# Redesigning a nanobody against a CBS domain-containing protein

The target is a CBS domain-containing protein from a Deltaproteobacteria bacterium.

Target sequence: MYQNLNSKTSPSSETSHEISLVIGPTEVADVMTGKVVTLSPHHSFNDAANLMNDRYFRHCVVVDNQSKVVGVISDRDILRALARNPNSRSKSLDQIMTPNPITVKRRTPIIDAVSKILAKRINCLPVVEDDGSVCGIVTSTDLLKSYQQVLELVQKQGR

Starting nanobody, numbered sequentially rather than by an antibody scheme: QVQLQESGGGLVQAGGSLRLSCAASGRTLSNSNMGWFRQAPGKEREFVATIERSDGYTYYTDSVKGRFTISRDNAKNTVYLQMNSLKPDDTAVYYCAANLGKDVFYITPGPYDYWGQGTQVTVSS

Modelled complex:
């Protein structure tokens, strides 16, 4: 999906001719991060923290034995747990994760993903296949990068 | 269209070593995330070790860290698990698993598409 910033506000047909359709990413699959680490609810805080540090990931998806999403954990969740209690390192992920997160699908329009992030004040959405298995994460950073590309295209066309 | 075959299991005394091999047929393993999992009687299958396709990054469960080493030999289309300083708690059926062509790094069993039949490792005290 690509955002056409001026198409709905054009006052006349000649103004519409000056606004060209910019072709770019339209769906979550176009912008999502496919490198996602999955963990079980019984893994420890240290498992998540070590993987995030070693692989430079900021989010892990927590899944059950059937690969269905049951939670998400972020570096913010890690920081909150440590700030409250330094002994959080031994806690299992089901005690510190965000349970039952909002998910999206590969074909979810980017605008819907943006709306979910803004409305719920969250930083990422796990991406699931039609069978419910996790295939990625879309983050606020992914969405901002997509928006930057659109803005660059619009600036070039507005010259 | 990928078949995985484990070998190298058996009976060993505590403190001993074993090397498990997982040979693949059908496709090369060089473009696959590979993992070793194990299942003790009455327990769920648990993660042991993984090696990532892109840069060969390895990750181990805490109970085997420093004792087990996962590696791969792309020329032989084989992945290995070197198991040193074995403990009775390491007794389990060990399974090799592969996730071909995907960029997702997995340390849970669900995302893996292909599994071997398993090889028994028994560590006596």
């Amino acid at each position: 999906m690509y955002q056409n910033l001026n198409s709905k506000t054009s006052p006349s047909s000649e103004t519409s001719h000056e606004i060209s359709l910019v072709i770019g990413p339209t769906e979550v699959a176009d912008v999502m991060t496919g490198k996602v680490v999955t963990l079980s609810p019984h893994h420890s805080f240290n498992d998540a923290a070590n993987l995030m540090n070693d692989r430079y990931f900021r989010h892990c998806v927590v899944v059950d034995n059937q690969s269905k999403v049951v939670g998400v954990i972020s570096d913010r969740d890690i920081l909150r747990a440590l700030a409250r209690n330094p002994n959080s390192r031994s806690k299992s992920l089901d005690q510190i994760m965000t349970p039952n997160p909002i998910t999206v699908k590969r074909r979810t329009p980017i605008i819907d993903a943006v709306s979910k992030i803004l409305a719920k004040r969250i930083n990422c959405l796990p991406v699931v296949e039609d069978d419910g298995s996790v295939c990625g994460i879309v983050t606020s950073t992914d969405l901002l990068k997509s928006y930057q590309q659109v803005l660059e295209l619009v600036q070039k066309q507005g010259r | 269209q990928v078949q995985l075959q484990e070998s190298g299991g058996g009976l060993v005394q505590a403190g001993g070593s074993l090397r498990l091999s997982c040979a693949a047929s059908g496709r090369t393993l060089s473009n696959s995330n590979m993992g070793w999992f194990r299942q003790a009687p009455g327990k769920e299958r648990e993660f042991v070790a993984t090696i990532e396709r892109s840069d060969g990054y390895t990750y181990y469960t805490d109970s085997v860290k420093g004792r087990f080493t996962i590696s791969r030999d792309n020329a032989k289309n084989t992945v290995y698990l070197q198991m040193n300083s074995l403990k009775p708690d390491d007794t389990a059926v060990y399974y090799c698993a592969a996730n071909l062509g995907k960029d997702v790094f997995y340390i849970t069993p669900g995302p893996y598409d292909y599994w071997g039949q398993g090889t028994q490792v028994t560590v006596s005290s």

All structures and outcomes here are computed predictions, not measurements.

## Variant 1: D55N/Y57M

Q: The starting design, our first reference, has no reliable pose on the target. In its CDR2, does D55N/Y57M push predicted affinity up or down?

A: Down. Removing a charge and an aromatic ring leaves the pose uncertain, so contacts cannot explain the drop.

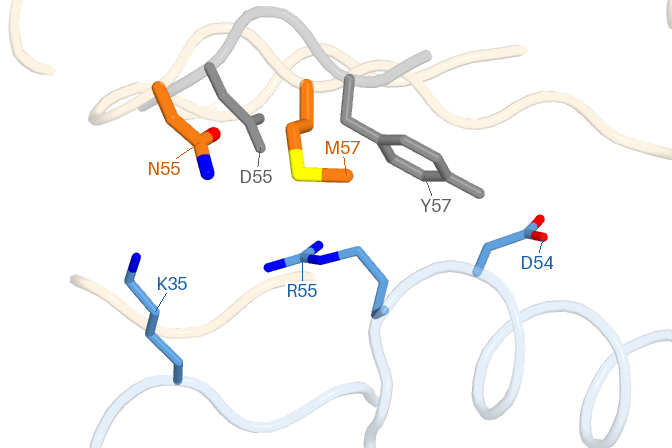
Binder replacements D55N/Y57M with target K35, D54 and R55; old side chains are gray, new ones orange and target residues blue. The close-ups each come from a single predicted structure, whose polar contacts are dashed; the text counts only contacts that most of the models share.

## Variant 2: E52L/Y106F

Q: E52L makes a CDR2 acid hydrophobic, and Y106F removes a CDR3 hydroxyl. Verdict?

A: Detrimental, the prediction says. The binder still has no settled placement.

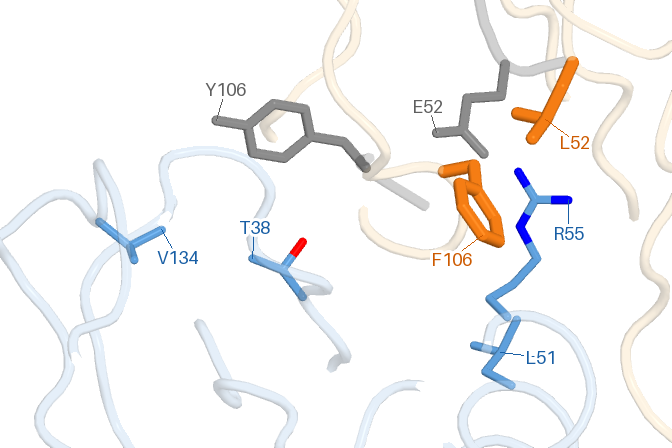
E52L/Y106F with target T38, L51, R55 and V134.

## Variant 3: D103Y/V104I/F105W/T108S

Q: These replacements enlarge three CDR3 side chains and trim a fourth. Is predicted binding better or worse?

A: Worse, again without a dependable pose to interpret.

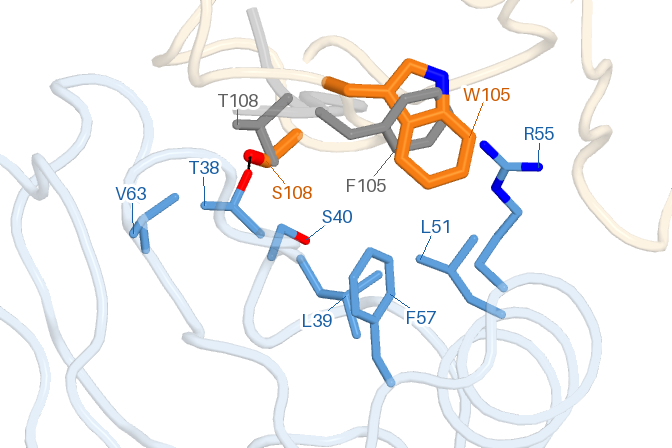
F105W/T108S with target T38, L39, S40, L51 and R55.

## Variant 4: D55Y/Y59V/V104M/F105W

Q: CDR2 gains one tyrosine and loses another, while two CDR3 side chains grow. Does expected affinity rise or fall?

A: It falls. The placement remains unresolved, and the starting design stays the reference.

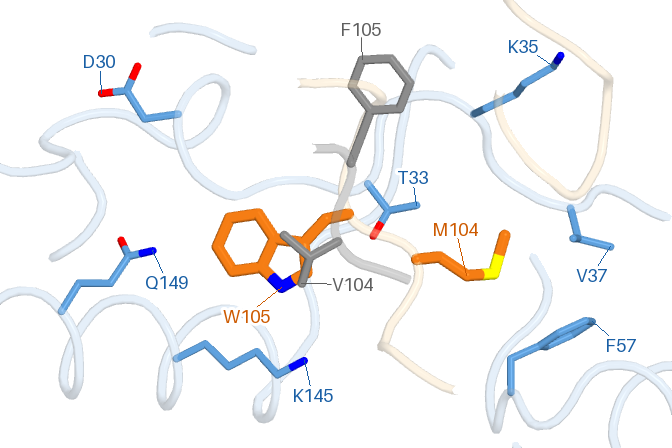
V104M/F105W with target K35, V37 and F57, the old binder laid onto the new pose.

## Variant 5: E52D/S54D/F105W/Y106F

Q: Two aspartates enter CDR2, and two CDR3 aromatics change. Your verdict?

A: Beneficial in the prediction, and this becomes the reference. A credible pose appears: binder D52 forms salt bridges with target K35 and R55, and binder D54 with target K35. Binder W105 and F106 only graze the target. Charge pairing is therefore a plausible reason, though no replacement is tested alone.

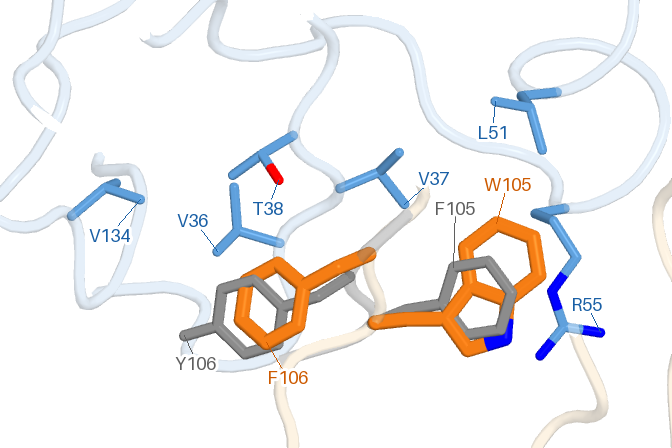
F105W/Y106F with target V36, V37 and T38.

## Variant 6: F106L/T108Y

Q: In CDR3, F106 brushes target T38, while T108 hydrogen-bonds to that threonine and rests against target L39, S40 and V63. Does F106L/T108Y leave modelled binding better or worse?

A: Worse, and the pose becomes uncertain. Tyrosine may be too bulky for the threonine's site.

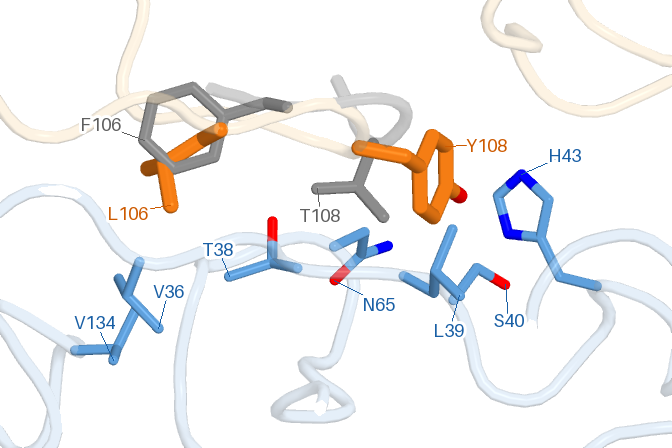
F106L/T108Y with target T38, L39, S40 and H43.

## Variant 7: Y57F/Y59D

Q: In CDR2, Y57 hydrogen-bonds to target D54 and lies against it and R55. Binder Y59 hydrogen-bonds to target D47 and contacts L51. Which way does Y57F/Y59D move predicted affinity?

A: Far down, with no reliable pose. Both hydroxyls are gone, and the new aspartate may repel target D47.

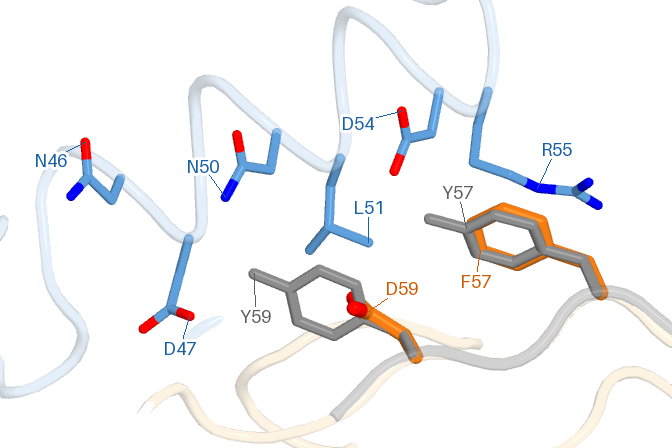
Y57F/Y59D laid onto the earlier design's pose, with target D47, L51, D54 and R55.

## Variant 8: F106L/G110S

Q: CDR3 residues F106 and G110 skim target T38 and S67, respectively. Verdict on F106L/G110S?

A: Detrimental, as computed. The placement becomes doubtful, which such light contacts do not readily explain.

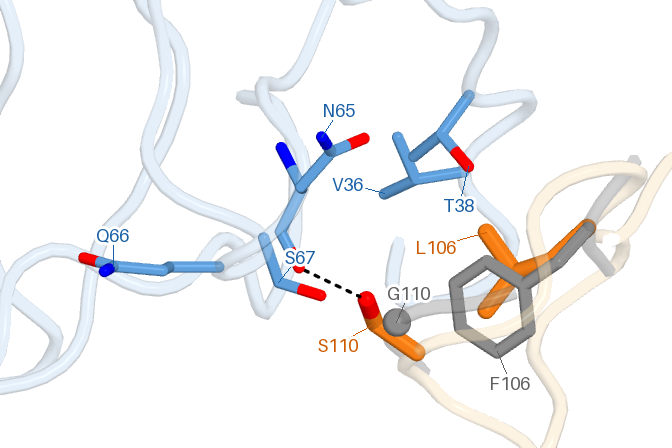
F106L/G110S with target T38, N65, Q66 and S67.

## Variant 9: V104I/T108S

Q: CDR3's V104 grazes target G34 and V36, and binder T108 hydrogen-bonds to target T38. Is V104I/T108S expected to bind better or worse?

A: Neither; predicted binding looks about equal, and the reference stays. Binder I104 reaches target V36, V134 and C135. Binder S108 keeps the hydrogen bond but loses target V63, so gains and losses may cancel.

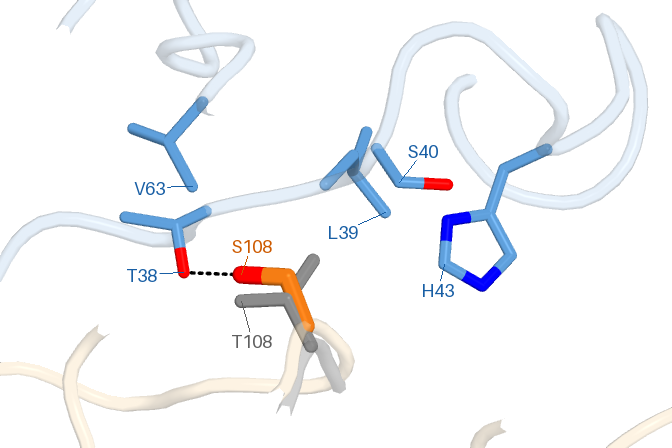
T108S with target T38, L39, S40 and V63.

## Variant 10: S32A/D103Y/T108S/P111V

Q: CDR1's S32 has no lasting contact. In CDR3, D103 brushes target G34 to V36, T108 bonds to target T38, and P111 skims target T38 and S67. Does replacing all four push computed affinity up or down?

A: Neither direction, it seems, so none is kept. Binder Y103 meets target V36 and hydrogen-bonds to the V134 backbone, perhaps offset by binder S108 losing the bond to target T38. Binder A32 and V111 add little contact.

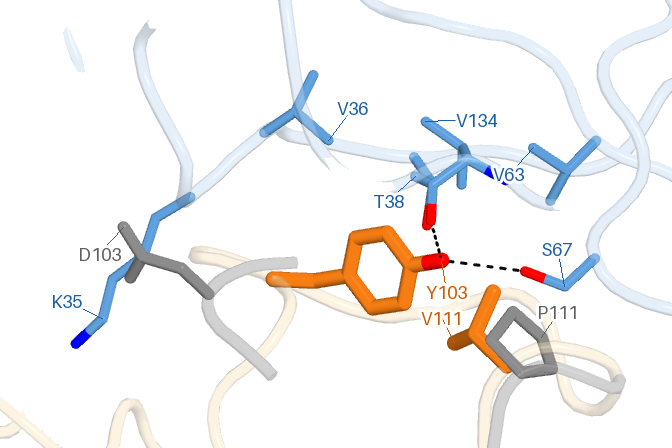
D103Y/P111V with target V36, T38, S67 and V134, the old binder laid onto the new pose.

## Variant 11: Y59S/W105F

Q: Binder Y59 engages target D47 and L51, while binder W105 lightly touches target V36 and T38. Verdict on shrinking both?

A: Detrimental to predicted binding, with no settled pose. Serine is probably too short to reach the tyrosine's partners, though the smaller ring at 105 may also matter.

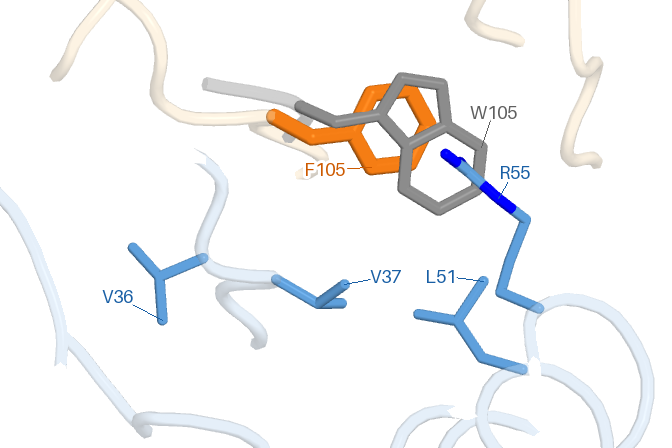
W105F with target V36, V37, L51 and R55.

## Variant 12: Y57D/F106Y

Q: Binder Y57 leans on target D54 and R55, and binder F106 grazes target T38. Does Y57D/F106Y make modelled binding better or worse?

A: Worse, and the placement is unclear. Aspartate at 57 gives up ring packing and may be repelled by target D54.

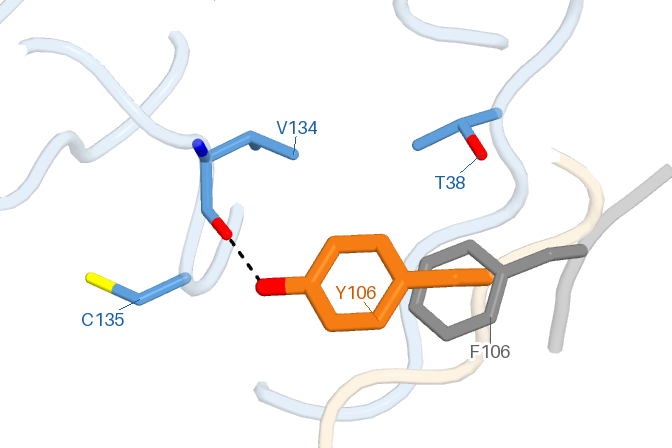
F106Y with target T38, V134 and C135.

## Variant 13: D103N/F106G

Q: Binder D103 and F106 only skim the target stretch from G34 to T38. Does neutralizing one and removing the other's side chain raise or lower predicted affinity?

A: It raises it, giving a new reference. Binder N103 rests against target K35, and backbone hydrogen bonds join binder N103 to target V36 and binder W105 to target T38. Binder G106 stays marginal, and T108 loses its hydrogen bond. Together, the replacements may help CDR3 align with the target strand.

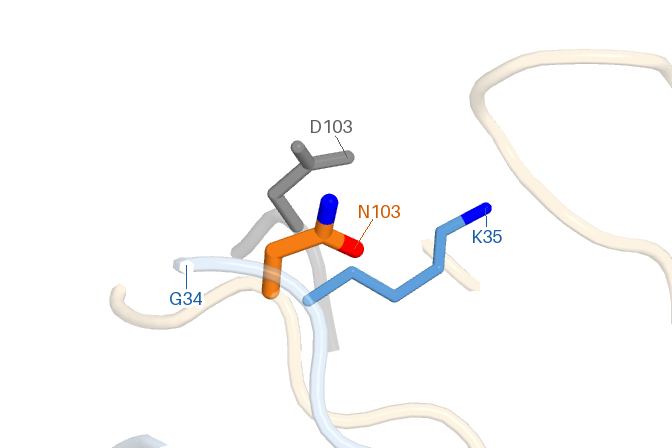
D103N with target G34 and K35.

## Variant 14: D52M/Y57Q/N103S/G106S

Q: Binder D52 bridges target K35 and R55, and binder Y57 bonds to target D54. Binder N103 and G106 lie by target V36 and T38. Verdict on replacing all four?

A: Strongly detrimental in the prediction, leaving no trustworthy pose. Methionine cannot form the salt bridges, one likely cost among several.

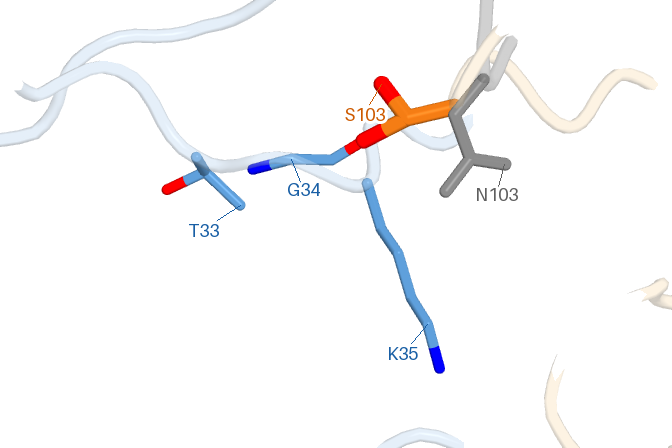
N103S with target T33, G34 and K35.

## Variant 15: I107R/T108D

Q: In CDR3, I107 sits against target L39 and H43, and T108 against target L39 and S40. Is I107R/T108D predicted to bind better or worse?

A: Far worse, with the pose unresolved. Burying charges on this partly hydrophobic patch is probably costly.

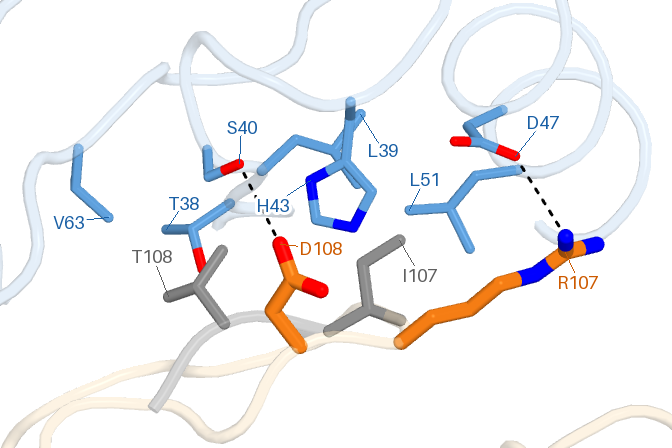
I107R/T108D with target L39, S40, H43 and D47.

## Variant 16: V104I/I107L

Q: Binder V104 now contacts target V36, and binder I107 meets target L39 and H43. Does V104I/I107L push expected affinity up or down?

A: Up, and both enter the reference. Binder I104 adds target T38 and V134. Binder L107 keeps its neighbors, reaches target D47 and L51, and hydrogen-bonds through its backbone to target H43 and the T38 backbone. Better shape matching is the likely reason.

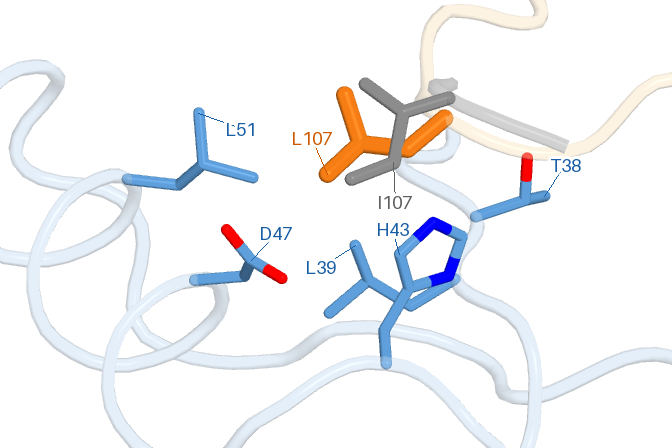
I107L with target T38, L39, H43, D47 and L51.

## Variant 17: L100Y/T108S

Q: In CDR3, L100 makes no consistent contact, while T108 touches target L39, S40 and V63. Verdict on L100Y/T108S?

A: Strongly beneficial, as computed, and both are kept. Binder S108 nestles against target T38 and L39, hydrogen-bonding to the L39 and S40 backbones and the S40 side chain. Binder Y100 still lacks steady contact. Serine may fit more closely in this remodelled loop, but earlier variants containing T108S bring no gain, and Y100 could act indirectly.

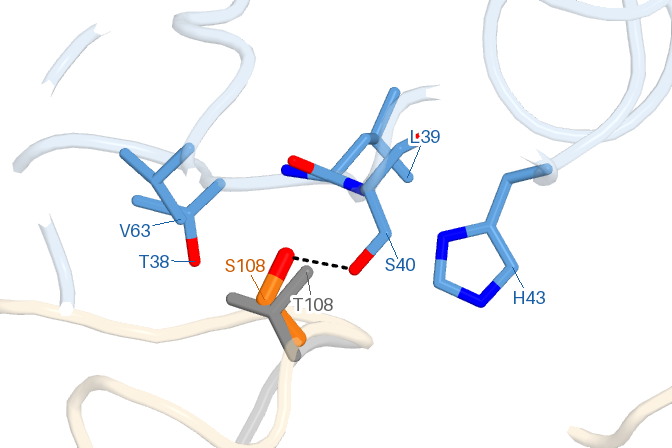
T108S with target T38, L39, S40, H43 and V63.

## The resulting design

Variant 17 is the best overall, with far better predicted binding than the start and a confidently modelled interface. It carries E52D/S54D/L100Y/D103N/V104I/F105W/Y106G/I107L/T108S.

Final sequence: QVQLQESGGGLVQAGGSLRLSCAASGRTLSNSNMGWFRQAPGKEREFVATIDRDDGYTYYTDSVKGRFTISRDNAKNTVYLQMNSLKPDDTAVYYCAANYGKNIWGLSPGPYDYWGQGTQVTVSS

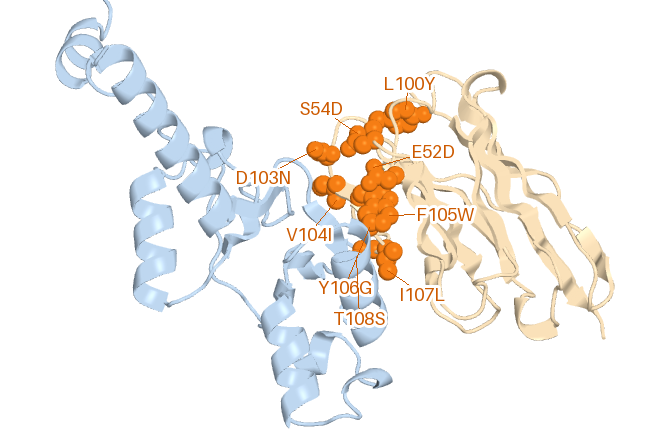
The final complex, with the target pale blue, the binder pale orange and side chains that differ from the start as orange spheres.

## What this target wants

In CDR2, the predictions favor aspartates at 52, 54 and 55, facing the positive patch of target K35 and R55. They also favor tyrosines at 57 and 59, whose rings cover target L51 and whose hydroxyls can bond to target D54 and D47.

In CDR3, they favor a backbone that pairs with target V36 and T38 through binder 103, 105 and 107. Hydrophobic I104, W105, L107 and P111 supply packing, alongside neutral asparagine at 103, glycine at 106 and a small hydroxyl side chain at 108.

They disfavor variants that remove the acid at 52, replace either CDR2 tyrosine, put charges at 107 and 108, or add bulk at 108. Because every variant combines replacements, these preferences for single positions remain inferences.